Notes on designing a nanobody against a HicA family toxin

The target was a HicA family toxin from Oscillatoriales, the toxin half of a type II toxin-antitoxin system, and the sequence used may be only one domain of it. The site poses a mixed chemical problem. Its centre is greasy, built from side chains on a helix and a neighbouring strand, and such a surface rewards a binder that covers it with nonpolar groups and keeps water out. Around that centre run loops rich in serine, threonine, asparagine and histidine, whose polar groups need hydrogen-bonding partners if they are to be buried. A binder has to satisfy both regions at once. All structures and outcomes described here were computed; no binding was measured in the laboratory.

Target sequence: MPTSGFYKLPELDLSDIAIEDVINYVTNHGWKPSKNHSSHLLIFDGPVDNYGEPIRLVLPTNHNYTDAELRMTEAIDLLANVEERDHQEILESLKEIQKQYVSN

The binder was a nanobody, a single antibody domain that reaches its target mainly through three loops, CDR1, CDR2 and CDR3. Its residues are numbered sequentially along the chain, not by an antibody scheme.

Starting nanobody sequence: EVQLVESGGGLVQPGGSLRLSCTASGMDNVIFGMGWYRQAPGNQRELAATIILMEGPKYADSVKGRFTISRDKNTVYLQMNSLKPEDTAVYYCHLALADSLDDFEEYWGQGTQVTVSS

A model of the two together, with the target as the first chain:
Amino acid sequence: MPTSGFYKLPELDLSDIAIEDVINYVTNHGWKPSKNHSSHLLIFDGPVDNYGEPIRLVLPTNHNYTDAELRMTEAIDLLANVEERDHQEILESLKEIQKQYVSN
Amino acid sequence: EVQLVESGGGLVQPGGSLRLSCTASGMDNVIFGMGWYRQAPGNQRELAATIILMEGPKYADSVKGRFTISRDKNTVYLQMNSLKPEDTAVYYCHLALADSLDDFEEYWGQGTQVTVSS
Repeated sequence: MPTSGFYKLPELDLSDIAIEDVINYVTNHGWKPSKNHSSHLLIFDGPVDNYGEPIRLVLPTNHNYTDAELRMTEAIDLLANVEERDHQEILESLKEIQKQYVSN
Repeated sequence: EVQLVESGGGLVQPGGSLRLSCTASGMDNVIFGMGWYRQAPGNQRELAATIILMEGPKYADSVKGRFTISRDKNTVYLQMNSLKPEDTAVYYCHLALADSLDDFEEYWGQGTQVTVSS
């Protein structure tokens, strides 16, 4: 069940998920790069909420940043909430987007 | 330090096939782009095929339908089918790493020769 607090973030297995997979997924699903730029963060604007403000998804630019795993988990949790889907369904969709780049 | 290791070039007859690979290592940044540029004698370096973050595969018109680019993690592959003498060139692996969506650093491989000749 999606939650609004980061204290309730799920424990996810991200070993097969790259930051690029999430970027490709969200842009394929209508999210746009935000005009609000930040060093070391990639920001995407999603659907507007009931107040007309775009929902923002935040990703790290580097796999080795100390907060990279947390930001990836927060992003996937956000997607689960927005799409009203189970976290495992989101992870499977991320693996499916990977197949666009696999040889053979 | 970023390293690009290329393989797969060589000599082949017209109509033949080759598969190039390039593996990037020594970096942790998001890959903005990864693929292949080529340069024939007397010509400028030109795009052959690349995979661009958010856009997917991109091909030069001269290779569409014959070349297929793909990627598995930090390795990019170029399957080159129905090769023609005009495909003869040095093929350079190209990597663009993003620090942000507006800022990236580029790296080039040493090049691998592809020769299509009867």

In the starting model, CDR1 ran along the target's polar loop, with binder D28 bonded to target H63 and N64, N29 to N62, and V30 resting against I19, E20 and T61. In CDR2, L53 covered E20 and I23, while M54 covered I23 and T27. In CDR3, L101 sat against P33, L42 and F44, and D102 hydrogen-bonded to H37. Framework residue R71 formed a salt bridge with E20. This design was the first reference, and each step below made replacements in whichever design was the reference at the time.

The first step was a single replacement in CDR3, S100V. It was predicted to be harmful, and the reference stayed as it was. The serine had only grazed target L42, and the valine made similarly light contact with S38, S39 and L42. Perhaps a nonpolar side chain gained little beside two polar serines.

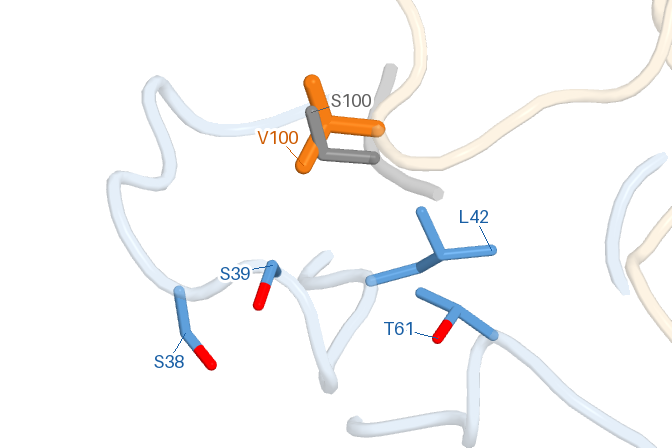
S100V in CDR3, with the old side chain in gray, the new one in orange and target residues S38, S39, L42 and T61 in blue. Each close-up shows one of several predicted models, with close polar atoms joined by dashes; only those that persist from model to model count as bonds in the text.

The second step combined M54W and G56V in CDR2 with D99N in CDR3. Together they were predicted to be harmful, so the reference was kept. W54 covered more greasy surface than the methionine, reaching P33 and F44 as well as I23 and T27, but the backbone hydrogen bond from position 54 to N24 disappeared. V56 had no steady contact, and N99 gained a backbone bond with H40. The salt bridge between binder R71 and target E20 was also lost. Losing that pairing of opposite charges may have outweighed the added contact, though the three replacements cannot be judged separately.

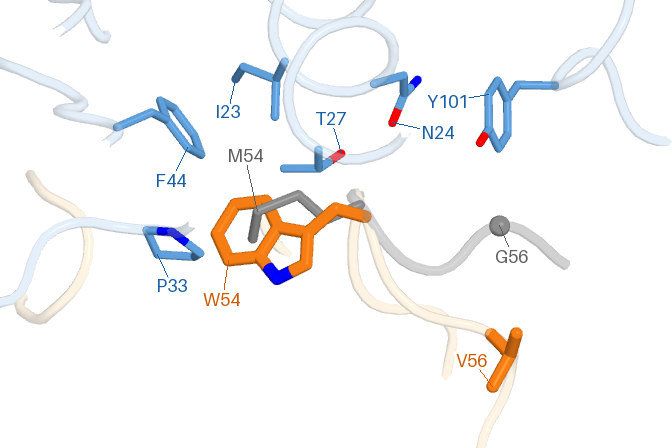
M54W and G56V in CDR2, near target residues I23, N24, T27, P33, F44 and Y101.

The third step paired D28G in CDR1 with L101W in CDR3. The pair was predicted to be helpful, and the new design became the reference. G28 gave up the aspartate's contacts with N64 but kept the backbone pairing with H63. W101 held the leucine's contacts with P33, L42 and F44, added I23, and hydrogen-bonded through its side chain to the backbone of I43. A large aromatic side chain with one polar group plausibly suits a greasy patch that has a backbone partner within reach, but this step alone does not show which replacement helped.

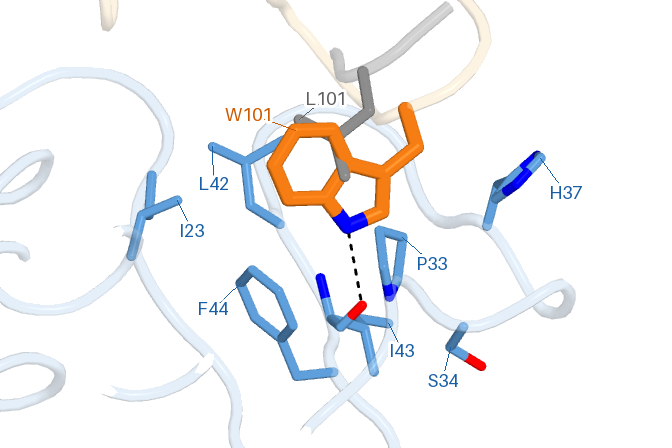
L101W in CDR3, near target residues I23, P33, S34, H37, L42, I43 and F44.

The fourth step changed the same CDR3 position by itself, W101Y. It was predicted to be harmful, and the tryptophan stayed. Y101 lost I23, P33, L42 and F44 along with the bond to I43, and was left with a slight contact to N36. N29 also lost its hold on N62. Tyrosine is aromatic too, but it is smaller and carries a hydroxyl, which may make it a poorer match for the greasy patch.

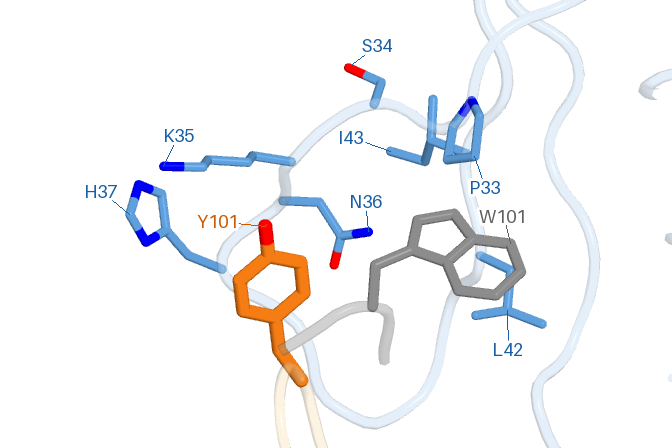
W101Y in CDR3, near target residues P33, S34, K35, N36, H37, L42 and I43.

The fifth step joined G28E and N29L in CDR1 with W101V in CDR3. The combination was predicted to be very harmful, and it was dropped. E28 hydrogen-bonded to N62 and touched N64, while keeping the backbone pairing with H63. L29 lost the asparagine's hydrogen bond to N62, and V101 kept only light contact with P33, S34 and L42. Valine is probably too small to replace tryptophan's coverage, but the CDR1 replacements may share the blame.

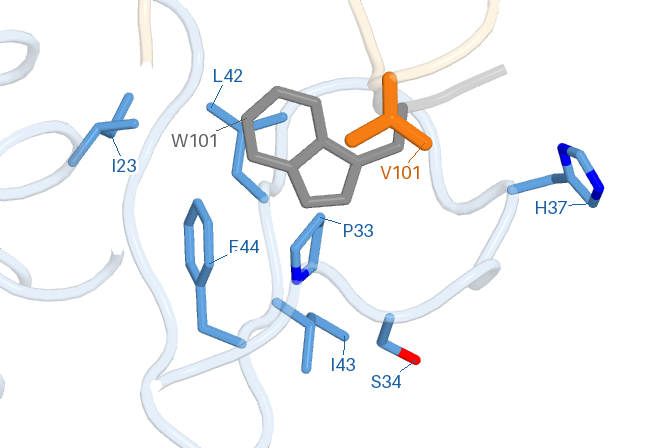
W101V in CDR3, near target residues I23, P33, S34, H37, L42, I43 and F44.

The sixth step combined G28R in CDR1 with L53N in CDR2. It was predicted to be very harmful, and the reference held. The modelling did not settle on a placement for this variant, so there are no new contacts to compare. In the reference, L53 lay against E20 and I23. A polar asparagine would be expected to cover I23 less well, but the arginine arrived at the same time and could also be responsible.

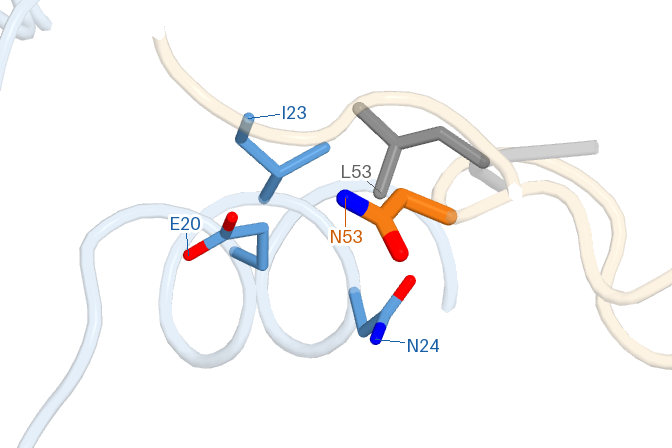
L53N in CDR2, near target residues E20, I23 and N24.

The seventh step combined V30T in CDR1 with P57G in CDR2. This pair was predicted to be very harmful and was not kept. V30 had touched I19, E20, I23, L42 and T61; of these side-chain contacts, T30 kept only L42, although it preserved the backbone bond with T61 and added a side-chain bond to that residue's backbone. G57 lost the proline's contact with N104. An extra hydrogen bond apparently did not make up for the lost nonpolar cover, though the two positions were not separated.

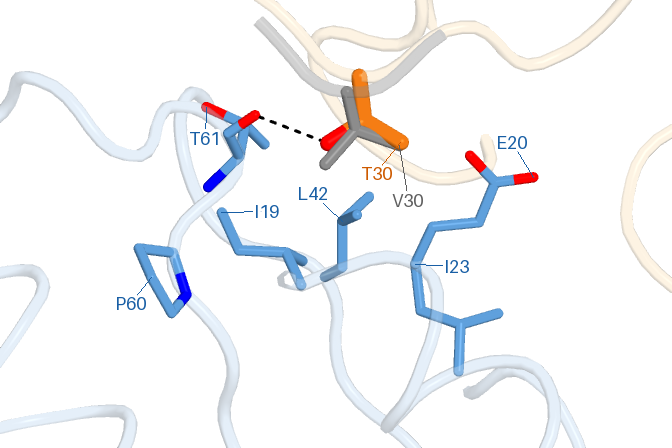
V30T in CDR1, near target residues I19, E20, I23, L42, P60 and T61.

The eighth step was G28Y alone, in CDR1. It was predicted to be harmful, so glycine remained. Y28 kept the backbone pairing with H63 and gained contact with N64, but a second backbone bond to H63 was lost, as was the hydrogen bond between binder D102 and target H37. The bulky side chain may have shifted the loop slightly; the contacts do not prove it.

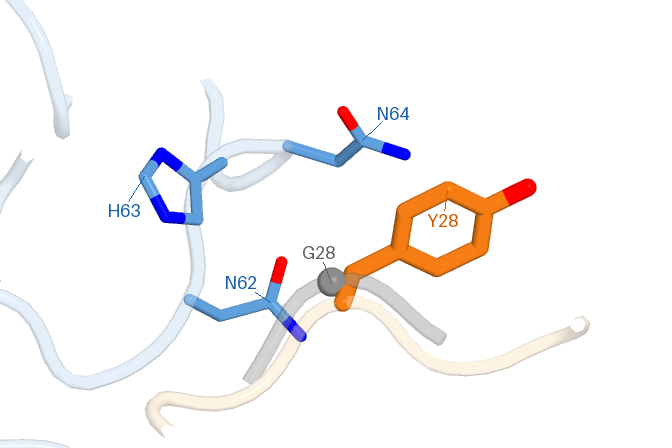
G28Y in CDR1, near target residues N62, H63 and N64.

The ninth step combined L53V in CDR2 with S100I in CDR3. It was predicted to be very harmful, and neither replacement was carried forward. Again the model found no dependable placement. The leucine had covered E20 and I23, and the serine had lain lightly against H37, S38, L41, L42 and T61. Valine is nonpolar like leucine but shorter, so reduced reach is one possible reason; the larger residue at 100 is another.

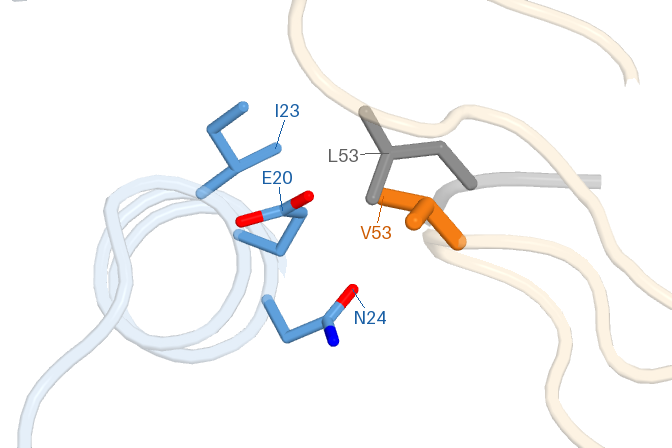
L53V in CDR2, near target residues E20, I23 and N24.

The tenth step put G28Y together with L53F in CDR2. The pair was predicted to be very harmful, and the reference was unchanged. No trustworthy placement emerged here either. Since G28Y alone had been predicted to do less damage, the further drop points to L53F, or to the two acting together. Phenylalanine is greasy but bulkier than leucine, and may not fit the same space.

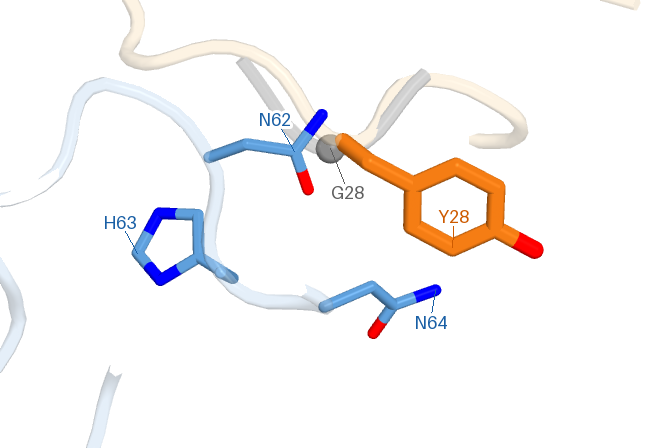
G28Y in CDR1, near target residues N62, H63 and N64.

The eleventh step combined V30Y in CDR1 with D102L in CDR3. It was predicted to be very harmful, and both original residues stayed. The variant had no reliable modelled placement. In the reference, V30 lay among I19, E20, I23, L42 and T61, and D102 hydrogen-bonded to H37. Leucine cannot make that side-chain bond, and tyrosine is much larger than valine; either could explain the loss.

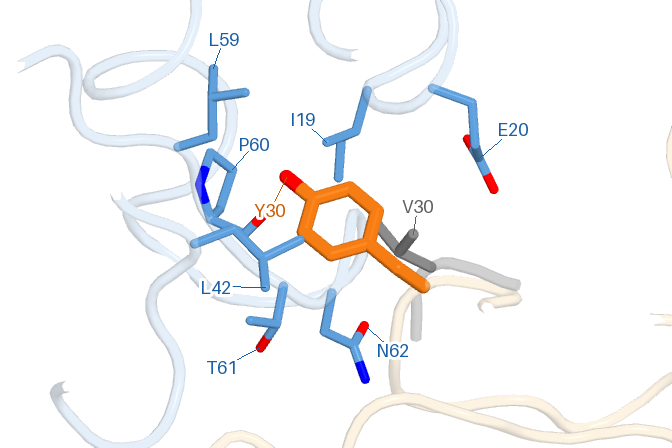
V30Y in CDR1, laid onto the earlier design's pose, near target residues I19, E20, L42, L59, P60, T61 and N62.

The twelfth step combined D99R and S100G, neighbours in CDR3. Together they were predicted to be harmless, with no real change either way, and the reference was kept. D99 had made several hydrogen bonds with H40, while R99 only skimmed S38, S39, H40 and T61. G100 retained light contact with S38, L42 and T61, and N29 gained a bond to the backbone of T61. The H40 bonds may therefore contribute little, or other changes may have offset their loss.

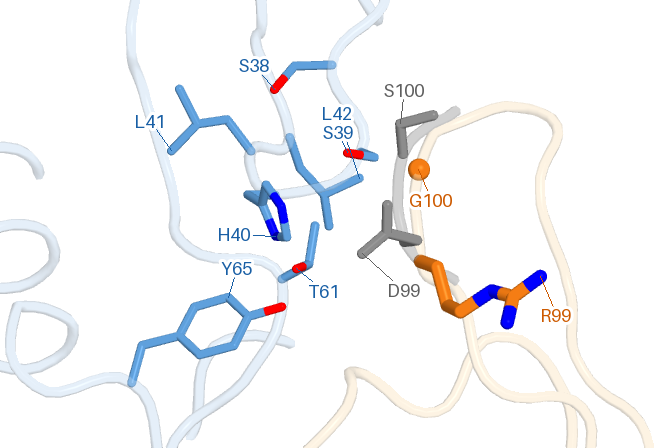
D99R and S100G in CDR3, near target residues S38, S39, H40, L41, L42, T61 and Y65.

The thirteenth step joined N29D in CDR1 with A98L and D99L in CDR3. The trio was predicted to be helpful, and it became the new reference. D29 kept the hydrogen bond to N62. L98 settled against L42, which the alanine had only brushed, while L99 gave up the bonds to H40 for a slight contact with T61. Some contacts made by M54 and W101 were lost. Leucine against leucine is a sound nonpolar match and may have contributed, but the gain belongs to the group.

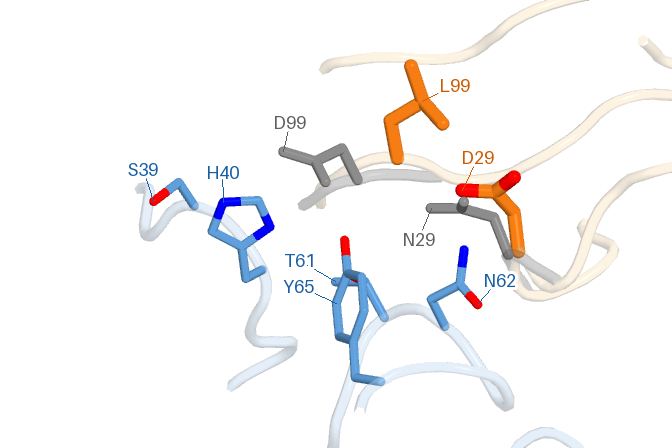
D99L in CDR3 and N29D in CDR1, near target residues S39, H40, T61, N62 and Y65.

The fourteenth step combined D29W and I31L in CDR1 with L98R in CDR3. It was predicted to be very harmful, and the reference stood. The model gave no placement worth interpreting. The replaced residues had supplied a hydrogen bond to N62, a backbone bond to E20 and the contact with L42. A charged arginine is a plausible misfit beside L42, but three simultaneous replacements leave the cause open.

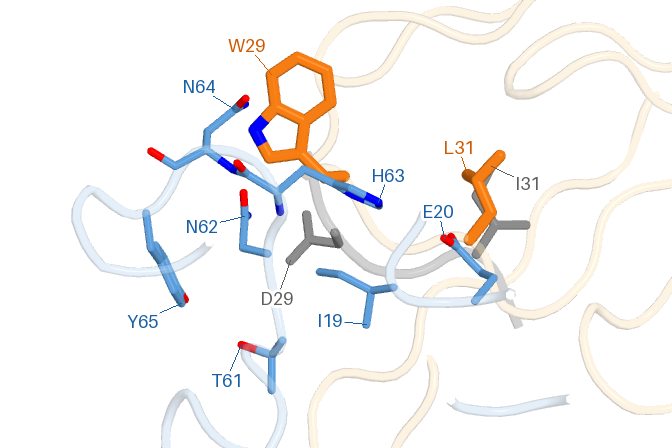
D29W and I31L in CDR1, laid onto the earlier design's pose, near target residues I19, E20, T61, N62, H63, N64 and Y65.

The fifteenth step was a single replacement in CDR2, Y59L. It was predicted to be helpful, and it was carried forward. The tyrosine had no steady contact with the target, and the leucine only grazed S103. Nearby, I51 came against Y101, M54 against F44 and P57 against S103, while R71 lost its contacts with V102. The benefit may be largely indirect, since L59 itself touches so little.

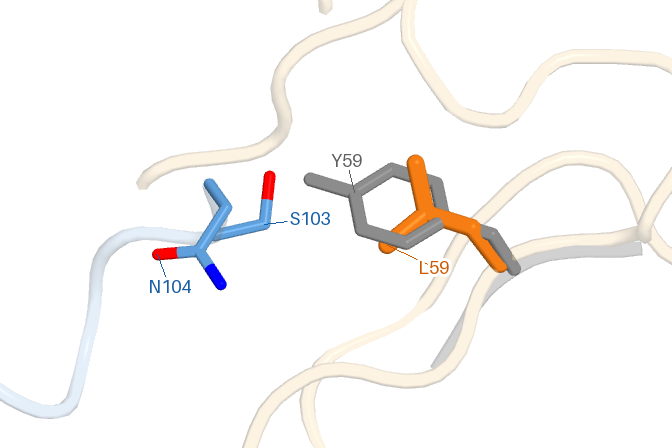
Y59L in CDR2, near target residues S103 and N104.

The sixteenth step combined G28A in CDR1, I51L in CDR2 and L98V in CDR3. It was predicted to be harmful, and the reference was retained. Yet A28 kept the pairing with H63 and added contacts, L51 still met Y101, and V98 still met L42. One backbone bond from I69 to S103 was lost. The listed contacts do not explain the result convincingly.

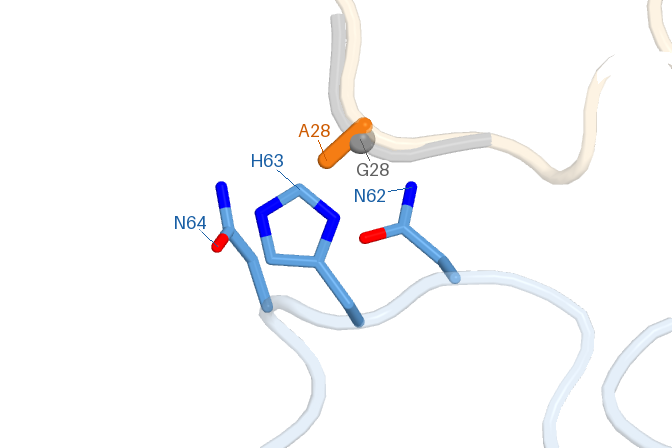
G28A in CDR1, near target residues N62, H63 and N64.

The best design overall was the one reached with Y59L. It differs from the start by D28G, N29D, Y59L, A98L, D99L and L101W, and it was predicted to be far better than the starting nanobody.

Final nanobody sequence: EVQLVESGGGLVQPGGSLRLSCTASGMGDVIFGMGWYRQAPGNQRELAATIILMEGPKLADSVKGRFTISRDKNTVYLQMNSLKPEDTAVYYCHLALLLSWDDFEEYWGQGTQVTVSS

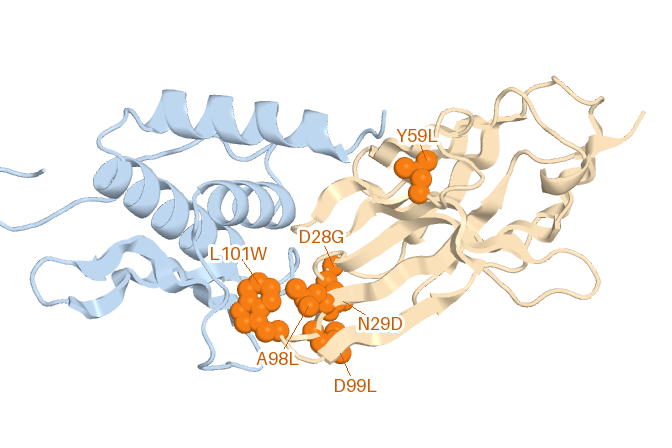
The whole final complex, with the target in pale blue, the binder in pale orange and the side chains that differ from the start as orange spheres.

What does this target want from a binder? The predictions favor a large aromatic residue at 101, specifically tryptophan, over the greasy patch of P33, L42 and F44; tyrosine, tested alone, was worse. They favor leucine at 53, against E20 and I23: asparagine, valine and phenylalanine all came out far worse, though always with a partner replacement. Valine at 30 also looks important beside I19, E20 and T61, with the same caution about threonine and tyrosine.

At 28, glycine is the safest choice. Tyrosine was worse by itself, and no variant carrying another side chain there improved on glycine. At 98, a nonpolar leucine facing L42 is favored, and arginine is best avoided, but neither was tested alone. Leucine at 59 helped by itself, despite little direct contact. At 100, a small residue seems preferable: valine was worse alone, while glycine was harmless alongside D99R. Position 99 looks more tolerant, since leucine and arginine both appeared in designs that held their ground or improved.

For the polar rim, the predictions support keeping D102 for H37, R71 for E20, and a small polar residue at 29 for N62. The evidence for these is less direct, because the replacements that disturbed them came in groups. The broad lesson is to cover the greasy centre with well-sized nonpolar side chains, keep the polar partners at the edge, and avoid trading that central cover for an extra hydrogen bond.